# Minibinder mutants against a HEPN domain-containing protein

Target, a HEPN domain-containing protein: MTKEADQLLEKAGRAIRAATALLADDDADFAASRAYYAMFYCVQALLIEKGLRFSKHSGAIGAFGAHFAKTGDLDPRYHRWLLDAFDKRQIGDYGIDAVLTQDEVREMIERADILLAETARYLTAPEGD

Starting binder: MTVEELIKELPEVLAEAIEEFYDTIPDKGKKPSPRDYEKFLRHVDKLYRIYFRKIEEELEEEQ

The two are predicted to dock like this:
């Protein structure tokens, strides 16, 4: 694992801690934003290890799907979780009309934590087993 | 987390929030609006207030 990928996983960890703290203070919209970025940093770490960079979030999300979910390298549910988190982050960013629940954001944080653990395992796993 | 760890983490979280705010420009295709800045500043305010509260709680527990 490169130093840049390792730093991205550290960013993901900080984002999860911040999301957890924000949700405990009933700031569901901002907690959702932190949870999404935790997952996105994991995706960036995976893509950087393949030499890939994207200027748009949608491009990175699509590449994660193509290079890790479709191949079976990672569970395809993570791509669905990332898409769901992306949509919910946009609601939180714009949404006076839509309110994320405590339960919805708690699930996002749990999913981000799982994805971080799986990303770390994947990037440190010995090749060929 | 210790008080020292929280103090060190807060600037990193704030810097990441700033980077993330500007990282959305390629997806949006335009510069942030005044409303975008207002929401961003509320997010930043919430982050540092939460970390200050956690630091104060940790100091009370260390007594």
């Amino acid at each position: 694992m490169t130093k840049e990928a390792d730093q991205l996983l550290e960013k993901a960890g900080r984002a999860i801690r911040a999301a957890t703290a924000l949700l405990a203070d009933d700031d569901a919209d901002f907690a959702a934003s932190r949870a999404y970025y935790a997952m996105f940093y994991c995706v960036q770490a995976l893509l950087i290890e393949k030499g890939l960079r994207f200027s748009k979030h949608s491009g990175a999300i699509g590449a994660f799907g193509a290079h890790f979910a479709k191949t079976g390298d990672l569970d395809p549910r993570y791509h669905r979780w990332l898409l769901d988190a992306f949509d919910k982050r946009q609601i939180g960013d714009y949404g006076i009309d839509a309110v994320l629940t405590q339960d919805e954001v708690r699930e996002m944080i749990e999913r981000a934590d799982i994805l971080l653990a799986e990303t770390a395992r994947y990037l440190t796993a010995p090749e060929g087993d | 987390m210790t008080v020292e760890e929280l103090i060190k983490e807060l600037p990193e979280v704030l810097a990441e929030a700033i980077e993330e705010f500007y990282d959305t420009i390629p997806d949006k295709g335009k510069k942030p609006s005044p409303r975008d800045y207002e929401k961003f500043l509320r997010h930043v305010d919430k982050l540092y207030r939460i970390y200050f509260r956690k630091i104060e709680e940790e100091l009370e527990e260390e007594q």

Every structure and binding effect described here is a computational prediction, not a measurement.

## P26H+L47F

The predicted outcome of P26H+L47F for engagement of the target is a large loss, so the starting design stays. In that design, the binder's loop residue Pro26 rests against target Ser55 and Lys56, and Leu47 in helix 2 meets target Leu22. The mutant cannot be placed reliably on the target. A reshaped loop or crowding by the phenyl ring could be responsible.

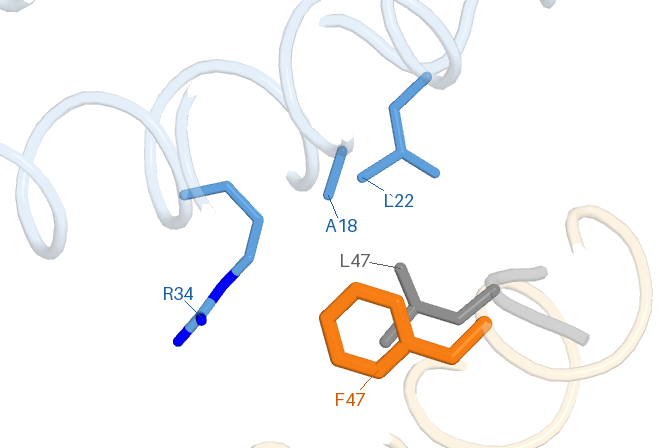
L47F near target Ala18, Leu22 and Arg34, with the old side chain in gray, the new one in orange and target residues in blue. Each close-up shows one of several predicted models, with close polar atoms joined by dashes; a bond that most other predictions lack is treated as absent in the text.

## E9D+E20D

Carrying E9D+E20D, the binder is predicted to be much weaker than the best design so far. Both changes shorten a helix 1 acid by one carbon. Glu9 forms a salt bridge with target Arg17, while Glu20 bridges to Arg34 and hydrogen-bonds with Tyr37 and Tyr41. In the mutant the binder shifts: Asp9 pairs with Arg34, Asp20 pairs with Arg89, and several contacts with target Lys11 and Arg14 disappear. Reach seems to matter as well as charge.

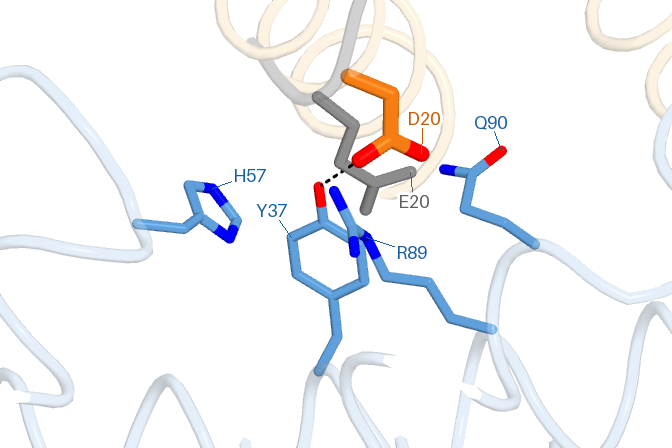
E20D, with the old binder laid onto the new pose, near target Tyr37, His57, Arg89 and Gln90.

## D23Y+R42W

The complex between the target and the D23Y+R42W mutant is modelled as less tight than that of the best design so far. Asp23 in helix 1 hydrogen-bonds to target His57, which Tyr23 only grazes. In helix 2, Trp42 lies against target Phe30 as Arg42 does. The missing hydrogen bond may explain the loss, though either change could contribute.

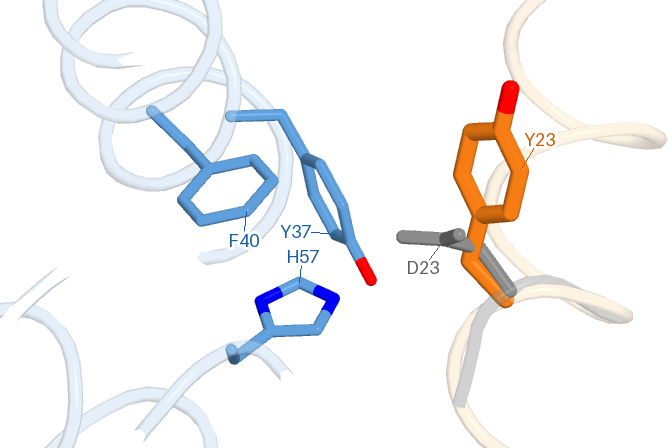
D23Y beside target Tyr37, Phe40 and His57.

## E20K+D27Y

E20K+D27Y brings a large predicted loss in engagement. The binder adopts a different pose, where Lys20 touches target Ile91 in place of Glu20's partners Arg34, Tyr37 and Tyr41. The binder's loop residue Asp27 contacts target Lys56 and His57, but Tyr27 finds no lasting partner. Removing two acids from a basic surface plausibly undermines the original arrangement.

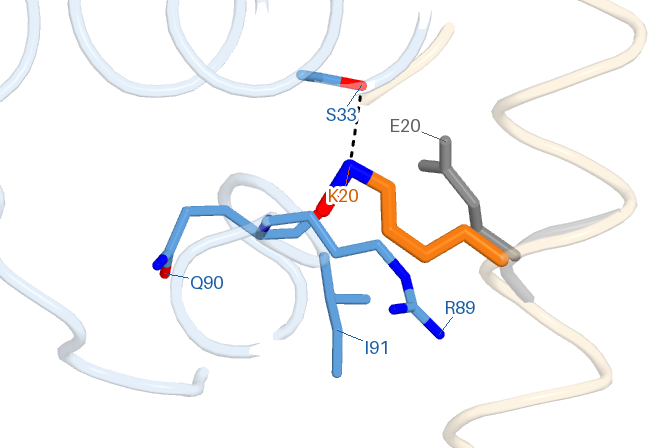
E20K, with the old binder laid onto the new pose, near target Ser33, Arg89, Gln90 and Ile91.

## E9D+I50Y

With E9D+I50Y, the binder is expected to be far weaker than the best design so far. Asp9 pairs with target Arg14 instead of Arg17. Ile50 in helix 2 sits against target Ala21, Leu22 and Asp25, whereas the bulkier Tyr50 leaves Asp25 and reaches Ala18. The binder shifts and helix 1 exchanges several partners, which could reflect the shorter acid, the larger ring or both.

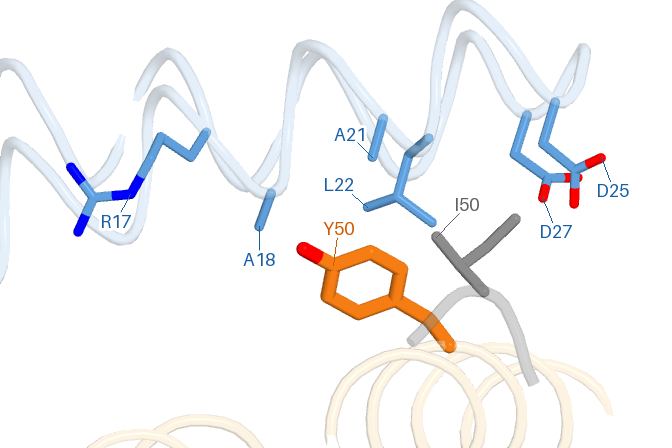
I50Y among target Arg17, Ala18, Ala21, Leu22, Asp25 and Asp27.

## E20K+D23M

The E20K+D23M complex is predicted to hold much less tightly than that of the best design so far. The binder again docks differently. Lys20 forms a salt bridge with target Asp93 but lies close to the like charge of Arg89, and Met23 gives up Asp23's hydrogen bond to target His57. The new salt bridge apparently cannot make up for the contacts abandoned.

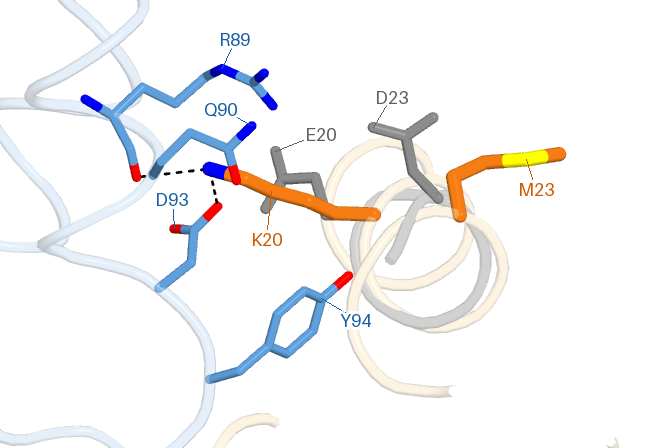
E20K+D23M, with the old binder laid onto the new pose, near target Arg89, Gln90, Asp93 and Tyr94.

## E12L+K39H

The computed outcome of E12L+K39H is an improvement in engagement, and both changes are carried forward. Leu12 in helix 1 lies against target Arg14, as Glu12 does. In helix 2, His39 keeps Lys39's contact with target Phe30 but not its hydrogen bond to the Gly92 backbone. Leucine may suit the arginine's hydrocarbon stem, and histidine the aromatic ring, but the contacts alone do not explain the gain.

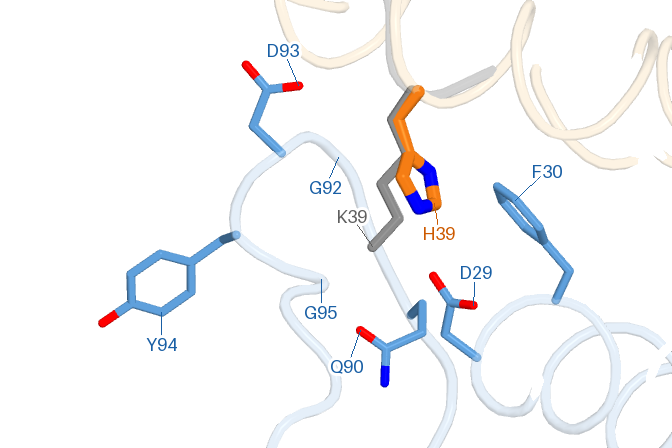
K39H near target Phe30, Gly92, Asp93 and Tyr94.

## E20V+H39Q

Carrying E20V+H39Q, the binder is predicted to be much weaker than the new best design. No dependable arrangement with the target emerges. Valine cannot supply Glu20's salt bridge to target Arg34 or its hydrogen bond to Tyr41, and glutamine removes the ring next to target Phe30. Either could contribute.

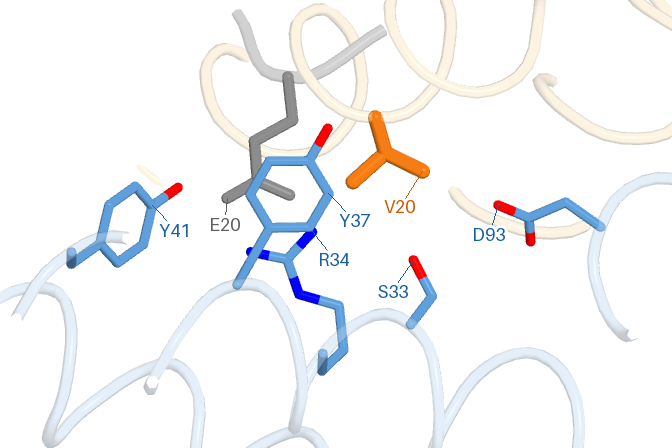
E20V near target Ser33, Arg34, Tyr37, Tyr41 and Asp93.

## A17V+I50V

The A17V+I50V complex is modelled as tighter than that of the best design so far, so both changes are kept. Val17 in helix 1 only brushes target Arg34, like the alanine before it. The smaller Val50 stays against target Ala21 and Asp25 but lets go of Leu22, and the binder's Tyr51 now reaches target Ala18. Helix 2 may be settling more closely. The gain comes despite the loss of two hydrogen bonds, from Asp23 to target His57 and the backbone one between Glu20 and target Tyr37.

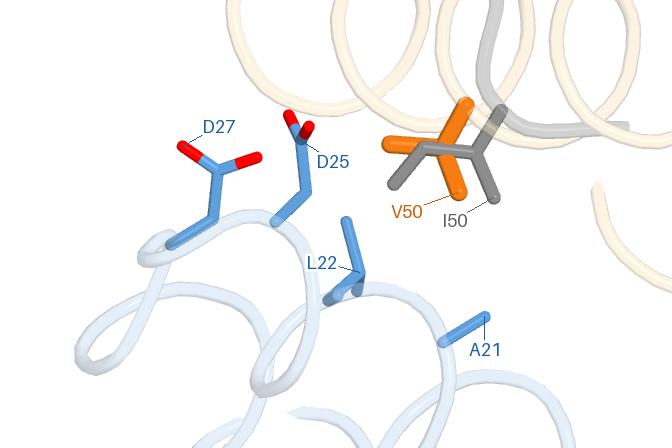
I50V beside target Ala21, Leu22, Asp25 and Asp27.

## T24E+E58Q

T24E+E58Q improves predicted engagement and becomes the best design so far. Thr24 in helix 1 hardly reaches target Tyr37. The longer Glu24 lies against that residue, hydrogen-bonds to it and forms a salt bridge with target Arg89, although the like charge of Asp93 is close. Val50 also regains target Leu22. Position 58 in helix 2 has no lasting target contact either way, so Glu24 is the likelier source of the gain, though it is not tested alone.

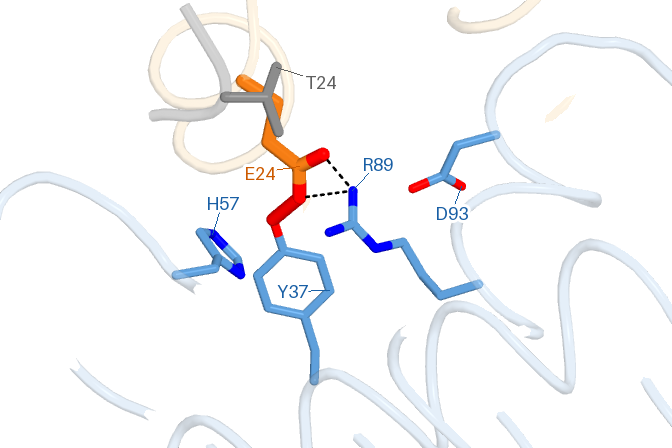
T24E among target Tyr37, His57, Arg89 and Asp93.

## D27E+R49K

With D27E+R49K, the binder is expected to be about as strong as the best design so far, and neither change is kept. By now the binder's Asp27 has no persistent target contact, while the longer Glu27 hydrogen-bonds to the backbone of target His57. Position 49 in helix 2 stays off the interface. An extra hydrogen bond from the loop appears to be worth little here.

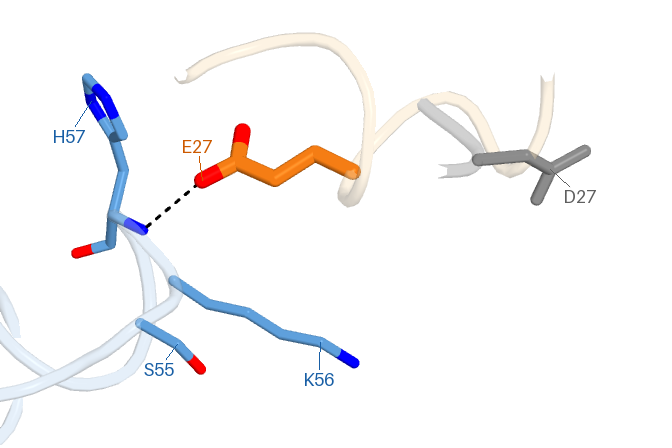
D27E, with the old binder laid onto the new pose, near target Ser55, Lys56 and His57.

## V13D+H43R

The V13D+H43R complex is predicted to be much looser than that of the best design so far. Val13 in helix 1 rests on target Arg14, which Asp13 only skims despite its opposite charge. His43 in helix 2 meets target Phe30 and Arg34, whereas Arg43 keeps Phe30 and hydrogen-bonds to Ser33. The binder's His39 and Arg42 lose Phe30, and Leu47 loses target Leu22, suggesting a poorer fit along helix 2.

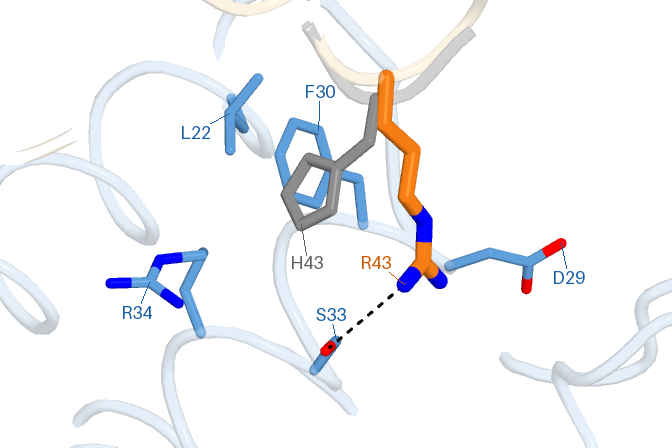
H43R near target Leu22, Asp29, Phe30, Ser33 and Arg34.

## V3A+L14F

The predicted outcome of V3A+L14F for engagement is essentially no change, and the mutant is set aside. Neither helix 1 position holds a contact with the target before or after, which probably explains the tolerance. Val50 slips off target Leu22 at no evident cost.

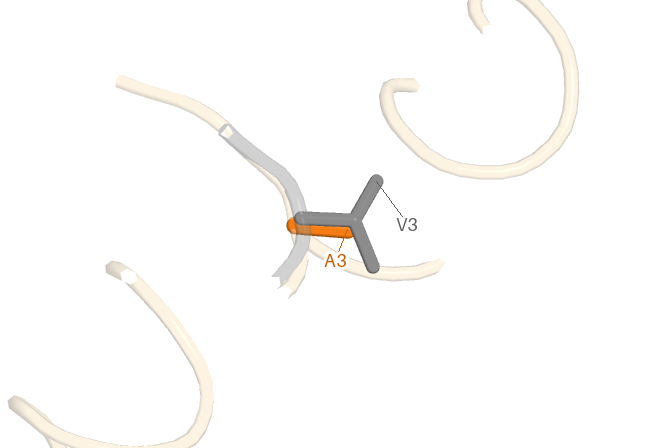
V3A, with no target residue close enough to be drawn.

## E9Y+E20M

Carrying E9Y+E20M, the binder is computed to be far weaker than the best design so far. Its position on the target becomes uncertain. Both replacements are neutral, so neither can form the salt bridges that Glu9 and Glu20 make with target Arg17 and Arg34. Large side chains alone seem a poor substitute for these acids.

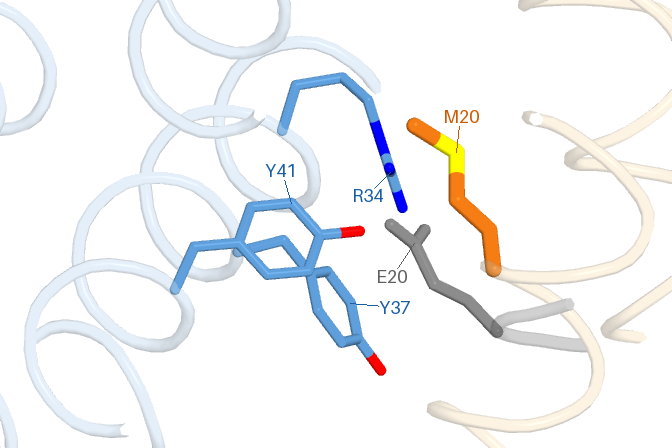
E20M beside target Arg34, Tyr37 and Tyr41.

## G29R+R35A

The G29R+R35A complex is modelled as about as tight as that of the best design so far, which stays. Loop position 29 does not engage the target as glycine or arginine. Ala35 in helix 2 loses only Arg35's glancing contact with target Tyr94, so both positions look peripheral.

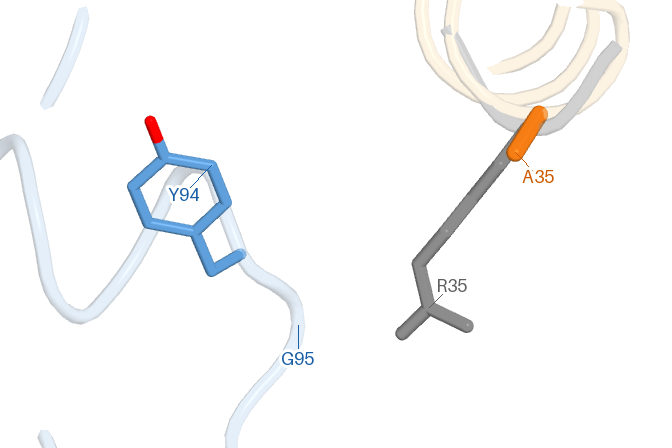
R35A near target Tyr94 and Gly95.

## E9Y+E24K

For E9Y+E24K, the predicted result is a large loss of engagement. The mutant has no well-defined placement on the target. Tyr9 removes the acid paired with target Arg17, and Lys24 puts a positive charge where Glu24 pairs with target Arg89. Two lost salt bridges, perhaps with added repulsion, are a plausible cause.

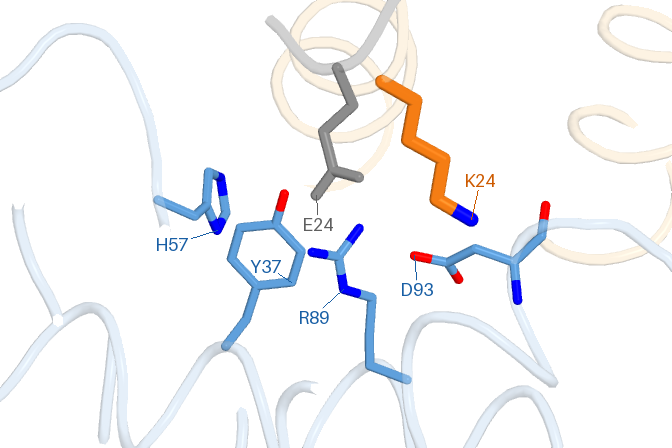
E24K, with the mutant laid onto the earlier design's pose, near target Tyr37, His57, Arg89 and Asp93.

## E16N+R53F

With E16N+R53F, the binder is expected to be much weaker than the best design so far. Asn16 in helix 1 still touches target Lys11 but lacks Glu16's salt bridge to Arg14. In helix 2, Arg53 pairs with target Asp25, while Phe53 has no stable partner. Val17 moves against target Arg34 and Val50 leaves Leu22, but losing a salt bridge on each helix is the likelier explanation.

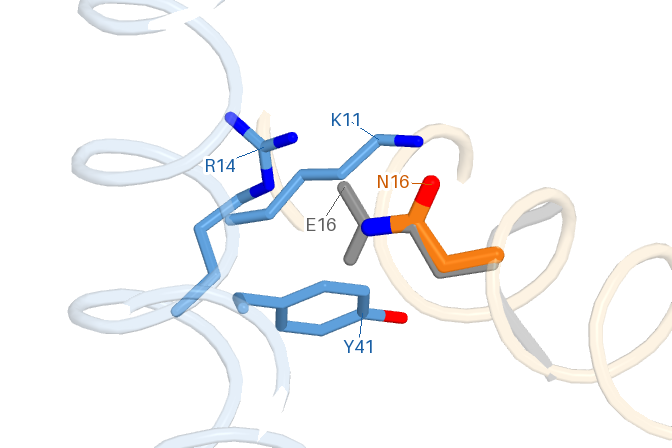
E16N beside target Lys11, Arg14 and Tyr41.

## E20R+H43D

The E20R+H43D complex is predicted to be far less tight than that of the best design so far. No trustworthy bound arrangement is found. Arg20 would bring a like charge toward target Arg34, Glu20's salt-bridge partner, and Asp43 replaces the ring lying against target Phe30 and Arg34 with a short acid. Their effects cannot be separated.

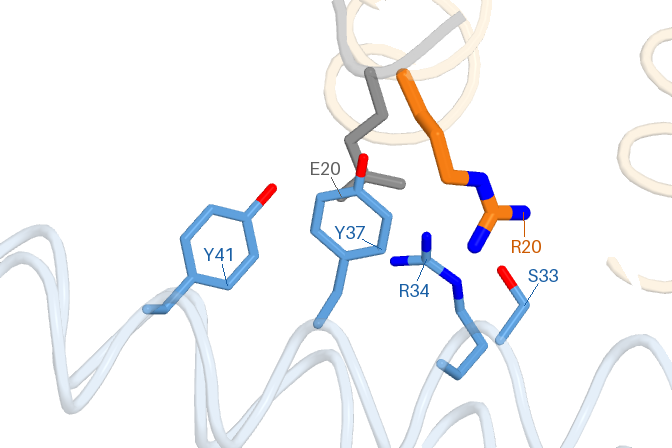
E20R, with the mutant laid onto the earlier design's pose, near target Ser33, Arg34, Tyr37 and Tyr41.

## R35S+K54M

R35S+K54M leaves predicted engagement about where it is, and neither change is kept. Ser35 gives up the faint contact with target Tyr94, as Ala35 does. Further along helix 2, Met54 lies against target Ala21 just as Lys54 does, suggesting that this contact needs the hydrocarbon chain rather than the charge.

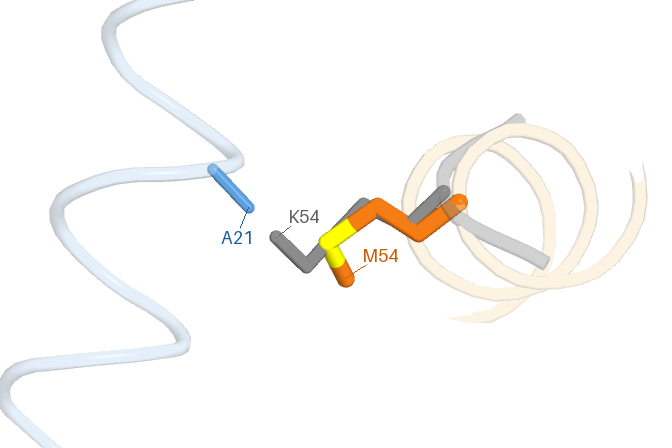
K54M next to target Ala21.

## The final design

The best design overall carries E12L+A17V+T24E+K39H+I50V+E58Q. It is predicted to bind far better than the starting design, and its interface is modelled with confidence.

Final binder: MTVEELIKELPLVLAEVIEEFYDEIPDKGKKPSPRDYEHFLRHVDKLYRVYFRKIEEQLEEEQ

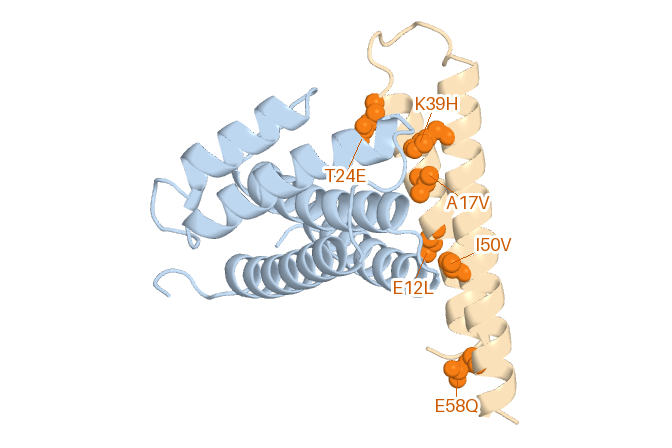
The whole final complex, with the target in pale blue, the binder in pale orange and side chains that differ from the start as orange spheres.

## What the predictions favor

On helix 1, the predictions favor glutamates facing the target's basic residues: Glu9 with Arg17, Glu16 with Arg14, Glu19 with Lys11, Glu20 with Arg34 and Glu24 with Arg89. Glu20 also hydrogen-bonds to target Tyr41, and Glu24 to Tyr37. Every mutant that replaces Glu9 or Glu20 is predicted to be much weaker, even with aspartate, although each carries a second change. Alongside these acids, nonpolar Leu12 and Val13 lie against target Arg14.

On helix 2, the favored design surrounds target Phe30 with His39, Arg42, His43 and Lys46. Leu47, Val50, Tyr51 and Lys54 cover the target's nonpolar patch of Ala18, Ala21 and Leu22, while the positive Lys46 and Arg53 pair with target Asp27 and Asp25.

The predictions argue against shortening, neutralizing or reversing the salt-bridging residues tested. They also caution against aromatic bulk at binder positions 47 and 50, an acid at 13, and replacing His43 with a charged residue. The changes tried at positions 3, 14, 29, 35, 49 and 54 make little predicted difference.